A nanobody series against Thermomonospora YjbR

A loop proline, flanked by a methionine and an arginine, marked the site on the target, the YjbR protein from Thermomonospora. Beside it ran strands offering hydrophobic side chains and backbone groups free to form hydrogen bonds. All structures and binding effects here came from computation, and none was measured. Numbering is sequential along each chain and follows no antibody scheme.

Target sequence: MSYEGRHAAGKSDQSVPTGDRRTFLAVLDEVVRSRPGLACGIVTRQGVPVLHVINAEMPRYGTEVGADFADGDWWYTWAVSGDRIGPVGDAEGARNALVRALKANGWTR

Starting nanobody: QVQLVESGGGLVQPGGSLRLSCAASGRQFKYSYMNWVRQPPGKGLEWVSGIEAKPSEEVYADSVEGRFTIIRDNDKKMVYLQMTSLKTEDTAVYYCALTFLNRQKGTYEGQGTQVTVSS

Co-folded model of the target and the binder:
């Protein structure tokens, strides 16, 4: 699915390059990988890095998370919708949202 | 029940190549989505690559794109990971995982296969 919203690779009104986006996604990557049952990796979509996250028990179900600058701060976002998950300073909260989203889509709970 | 057996790991120098194999049992293999994931020493699982059954579409993590190729052979119920230009950071236990269509859970229950990239 296309990655859209108010961001693009190599663009920022705050002079923050895509390298900073990748750095924030690398932090979330480490936090997500600390939890059993999920696997993740960074994938570049149309020049924009996103974090690809799968349920290791249901690998065809997954989601992608972006990092976007808005309202003077950086946010983790659901890549497809652009909706905010939380600020990049709260990678743990974003991980918790990922756990809920990936279990809600087909987990046998 | 589906069982997965990974093989093909070993010790290789940086820049080297290995081909990992994943043998699956079960008649529903051709409907599965297959993945490779890896666990570097002391770290959590990293998704490496995935491949749909039909149409065949491969996706790769940026860390391996251009160096690794995922291949599936539905007749032999095999998935491969062809690895080239290996780096020390590719050192990990590699697991394959699959999900049948319309199931809510997949499986990656093999012991994995160790890849060690060291000069």

In the starting model, the binder's framework residue Trp47 lay against target Ala39, Cys40, Val43, His52 and Ile54. Binder Asp62 paired with target Arg22, and binder residues 44 to 46 gathered around target Arg33. The target loop from Glu57 to Arg60, which includes the proline, Pro59, met binder Tyr33, Asn35 and the third hypervariable loop, CDR3. Each design was made from the parent, meaning the best sequence so far, and compared with it.

Q104T/G106Y, in CDR3, was expected to be a weaker binder than the starting parent. Binder Gln104 had no stable partner, whereas Gly106 made a backbone hydrogen bond with the backbone of target Glu57. The variant could not be placed reliably on the target, and this design alone could not separate the two mutations.

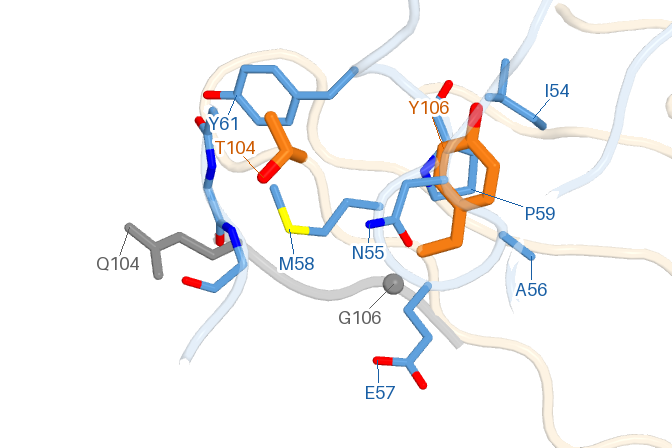
Q104T/G106Y near target Glu57, Met58, Pro59 and Trp107, with old side chains in gray, new ones in orange and target residues in blue. In every panel, a dashed line is a polar contact in that particular model; the text goes by what most predictions agree on, which may be fewer bonds.

R103S/G106F also lowered predicted binding. In the parent, binder Arg103 only grazed target Met58 and Tyr61, while Gly106 held its bond to Glu57. The mutations removed a positive charge and added an aromatic ring to CDR3, but no dependable model emerged to show which mattered.

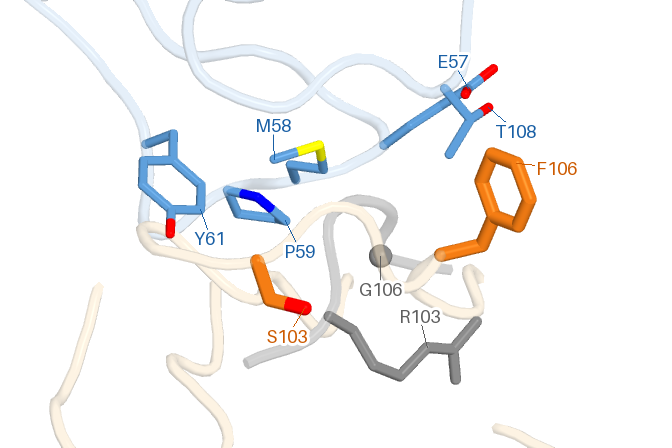
R103S/G106F with target Glu57, Met58, Pro59 and Tyr61.

Q104Y left expected binding about the same, and the parent was kept. The binder's new tyrosine brushed target Met58, where glutamine had made no lasting contact. Aromatic rings often sit well against methionine, but this touch was apparently too light to count.

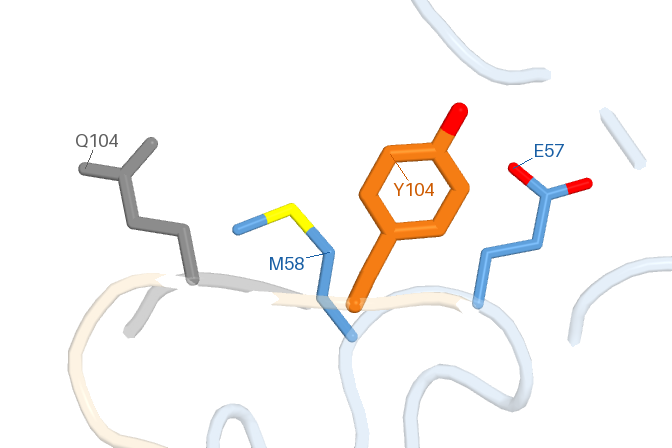
Q104Y beside target Glu57 and Met58.

G106I gave a weaker predicted binder, with no trustworthy pose. Here the loss could be assigned to binder position 106. Glycine can approach a partner closely and adopt backbone angles that a branched residue resists, so isoleucine may have disturbed the backbone pairing with target Glu57.

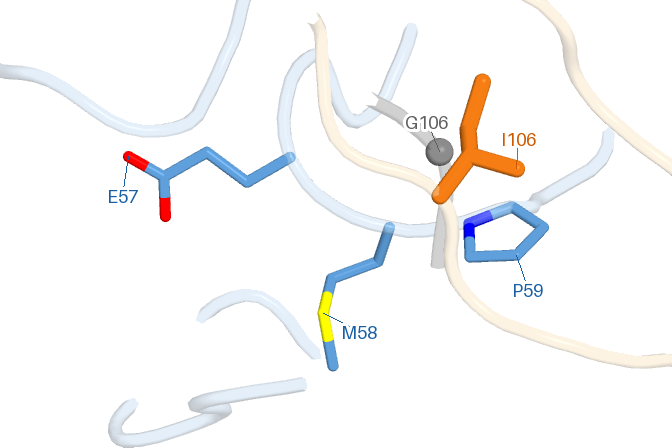
G106I at the target loop of Glu57, Met58 and Pro59.

G106Y on its own was likewise expected to bind more weakly. Its placement was uncertain, leaving the fate of the bond to target Glu57 unknown. Since both an aliphatic and an aromatic replacement had hurt, binder position 106 seemed either short of room or dependent on glycine's flexibility.

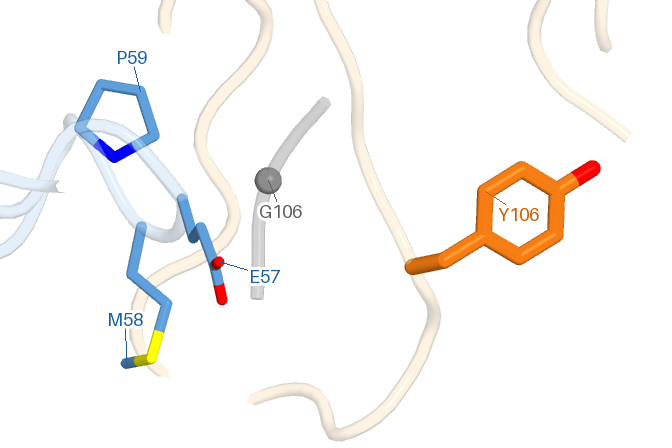
G106Y with target Glu57, Met58 and Pro59.

T107D was expected to be a stronger binder and became the parent. The binder's CDR3 threonine had lightly touched target Glu57, and the aspartate had no steady partner, so direct contacts did not explain the gain. A negative charge might suit a site bearing several arginines, or might alter how CDR3 sits.

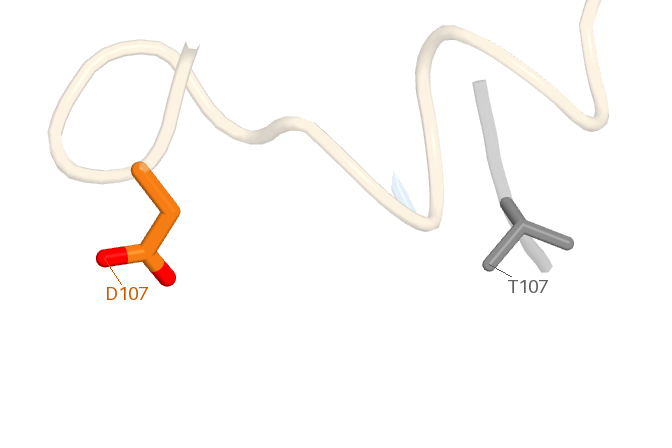
T107D in the binder, with no target residue close enough to be drawn.

With K105I/D107N, predicted binding fell sharply, and Asp107 stayed. Neither binder residue had a persistent target contact in this parent, although Lys105 had rested on target Met58 at the start. The variant yielded no reliable complex. Removing both charges may have changed the shape of CDR3, but neither mutation could be blamed individually.

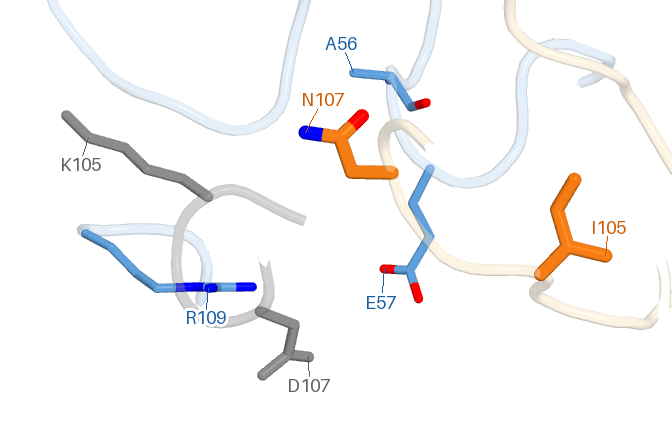
K105I/D107N near target Ala56, Glu57 and Arg109.

V59Y, in the framework just after CDR2, was expected to be a much weaker binder. Binder Val59 had nestled against target Val43, a pairing of two small hydrophobic groups. The tyrosine variant had no well-defined pose, though a plausible reading was that its ring was too large for the space beside the target strand.

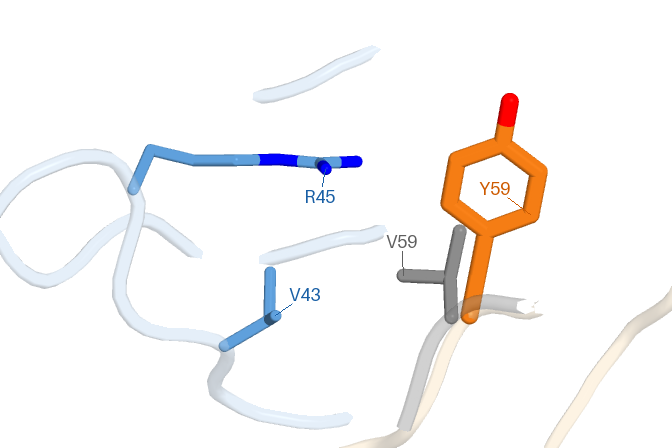
V59Y beside target Val43 and Arg45.

V59E weakened predicted binding as well and left the binder's placement unresolved. Target Arg45 was nearby, but there was no evidence of a salt bridge to the glutamate. Taken with the tyrosine result, this suggested that target Val43 preferred a compact, nonpolar neighbor.

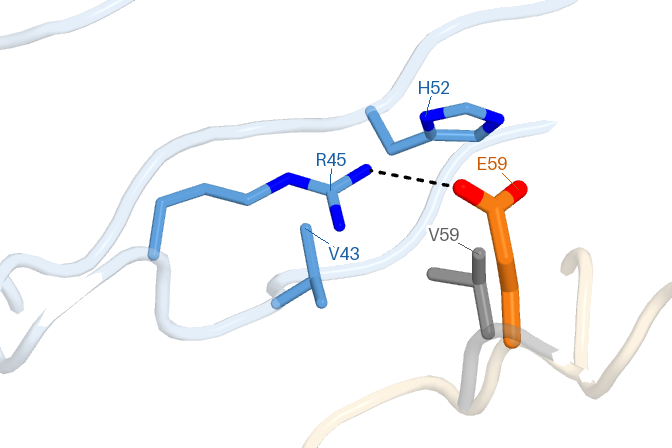
V59E with target Val43, Arg45 and His52.

F29S/Y108V produced a stronger expected binder, and both mutations were carried forward alongside Asp107. Neither binder position, one in CDR1 and one at the end of CDR3, held a steady target contact before or after. Elsewhere, binder Val37 gained packing against target Ala39. Trimming the aromatic side chains may have let the framework settle differently, but the share of each mutation was unknown.

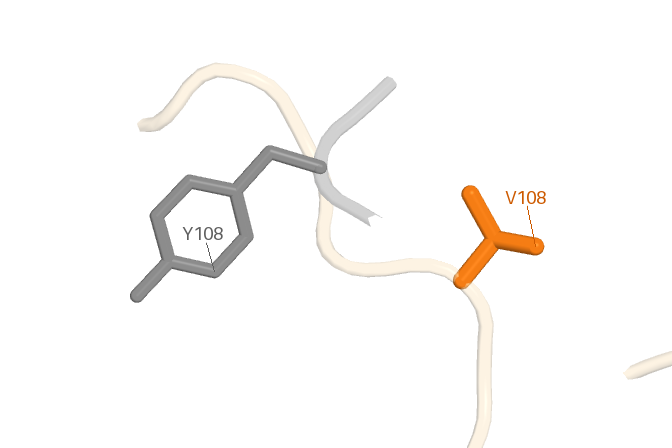
Y108V in the binder, with no target residue within drawing distance.

V59T/L98R was predicted to bind less well than this new parent. Binder Val59 now only skimmed target Val43 and Arg45, and threonine kept just the touch on Arg45. At the base of CDR3, binder residue 98 grazed target Pro59 as either leucine or arginine. Both mutations made a hydrophobic position more polar, and either could have caused the loss.

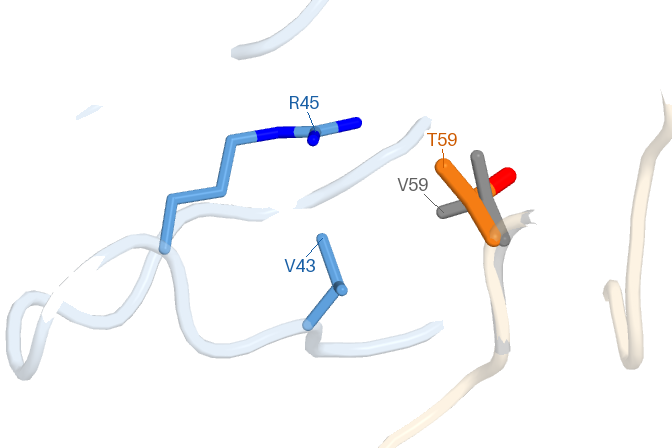
V59T next to target Val43 and Arg45.

Y33W, in CDR1, brought a large drop in expected binding. Binder Tyr33 had lain against target Pro59 and Arg60 in the starting model but had no stable contact in the current parent. The tryptophan variant could not be positioned with confidence. Its larger ring may have crowded the target loop or the binder's own neighboring residues.

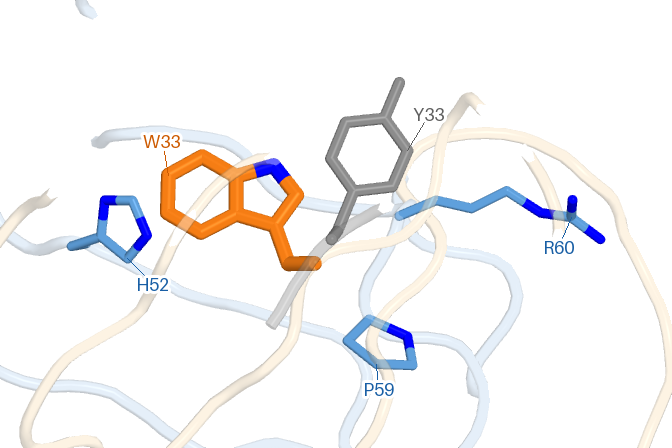
Y33W with target His52, Pro59 and Arg60.

Y33G was expected to be a much stronger binder and took over as parent. Like the tyrosine, the glycine made no steady target contact, so no new interaction at this position accounted for the result. The order of glycine above tyrosine above tryptophan suggested that bulk at binder position 33 got in the way, although added backbone freedom could also have helped.

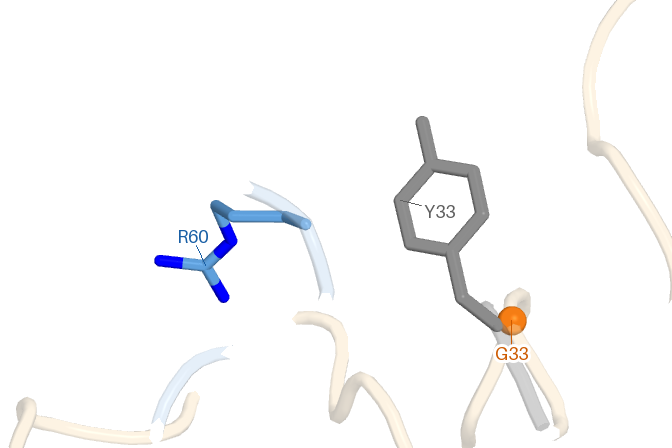
Y33G near target Arg60.

K105N made no appreciable difference to predicted binding and was not kept. In this parent, binder Lys105 leaned on target Trp107, a contact the shorter asparagine lost. Meanwhile binder Asp107 gained packing against target Met58 and a salt bridge with Arg60, which may have offset the loss.

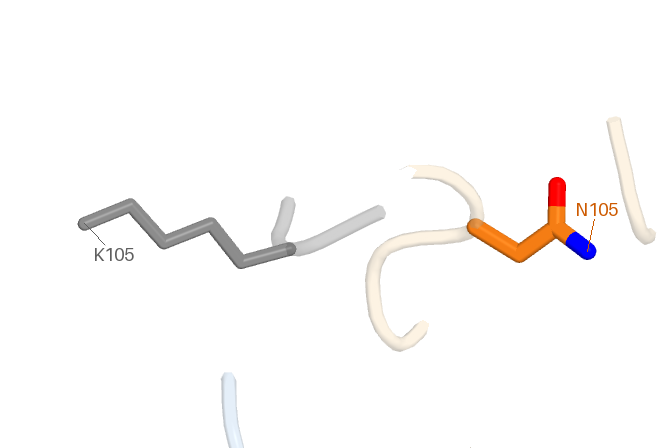
K105N in the binder, with no target residue near enough to appear.

K105I was also expected to bind about as well as the parent, which stayed in place. The contact with target Trp107 again disappeared, while binder Asp107 settled against target Met58 and Arg60 and hydrogen-bonded to the Arg60 backbone. CDR3 seemed able to trade one set of contacts for another. This cast some suspicion on D107N in the earlier K105I/D107N design, though the parents differed.

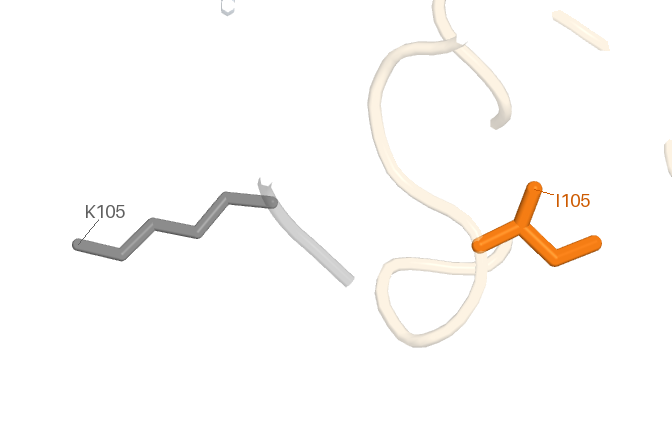
K105I in the binder, with no target residue close enough to show.

For E52F, in CDR2, expected binding was essentially unchanged, and the glutamate was retained. Binder Glu52 formed a salt bridge with target Arg45 but also sat near the like charge of target Glu64. Phenylalanine gave up both the attraction and the repulsion and lay against target His52, an exchange that appeared to come out even.

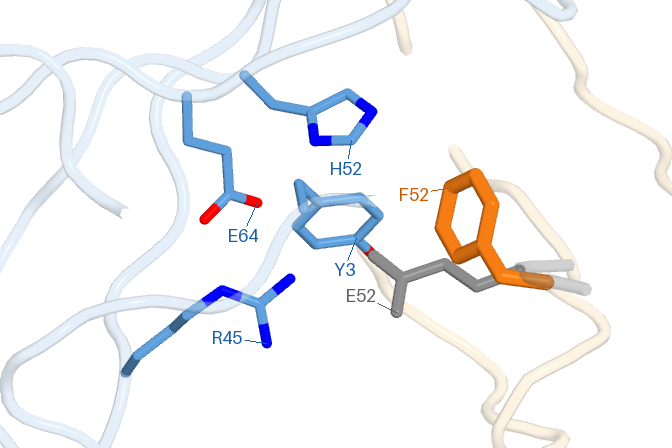
E52F among target Tyr3, Arg45, His52 and Glu64.

L98E/G106T was expected to be a far weaker binder. Binder residue 98 stayed in marginal contact with target Pro59. Gly106, which in this parent only brushed target Met58 and Trp107, became a threonine with no steady partner. These small contact changes did not explain so large a loss. A charge at the CDR3 base or a branched residue in place of glycine could each have distorted the loop.

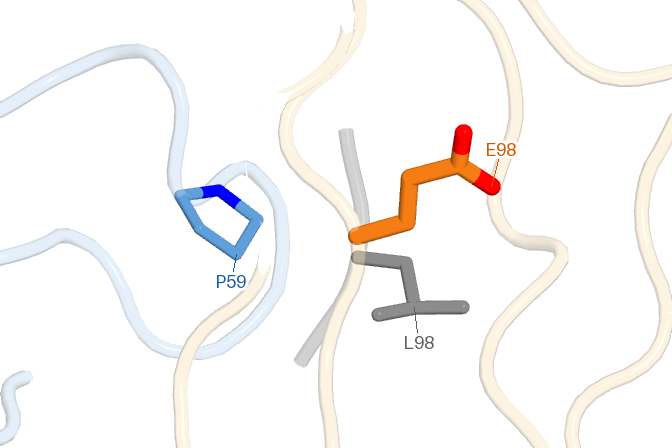
L98E beside target Pro59.

The best design overall was F29S/Y33G/T107D/Y108V. It was expected to be a much stronger binder than the starting nanobody, and its interface was predicted with confidence.

Final sequence: QVQLVESGGGLVQPGGSLRLSCAASGRQSKYSGMNWVRQPPGKGLEWVSGIEAKPSEEVYADSVEGRFTIIRDNDKKMVYLQMTSLKTEDTAVYYCALTFLNRQKGDVEGQGTQVTVSS

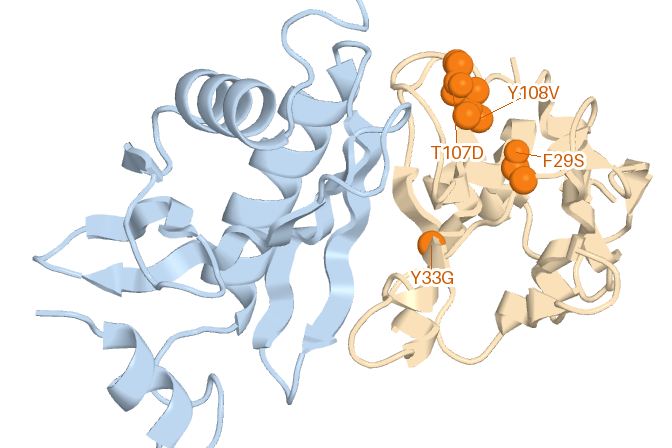
The whole final complex, with the target in pale blue, the binder in pale orange and side chains that differ from the start as orange spheres.

The predictions favored a binder that held this target largely through its framework. Binder Trp47 supplied a broad aromatic face for target Ala39, Cys40, His52 and Ile54, plus a backbone bond to Cys40. The hydrophobic Val37 and Leu45 covered target Ala39, and Asn35 met target Ile54. Binder Asp62 provided a short acidic side chain that paired with target Arg22, and it also hydrogen-bonded to Thr44 and the Ile42 backbone. Target Arg33 was held by the backbone of binder Gly44 and Leu45 and by packing from Glu46. None of these positions was mutated, so their importance rested on the modelled contacts alone.

At the target loop, binder Ala97 lay against Pro59, while Thr99 and the Phe100 backbone engaged Arg60. Around this core, the predictions favored glycine at binder positions 33 and 106, a compact hydrophobic residue at 59 and aspartate at 107, with Ser29 and Val108 supported only as a pair. Positions 52, 104 and 105 tolerated the single mutations tried. The predictions disfavored large rings at 33, bulk at 106, and an aromatic or acidic residue at 59. They also leaned against a charge at 98, although that was tested only alongside other mutations.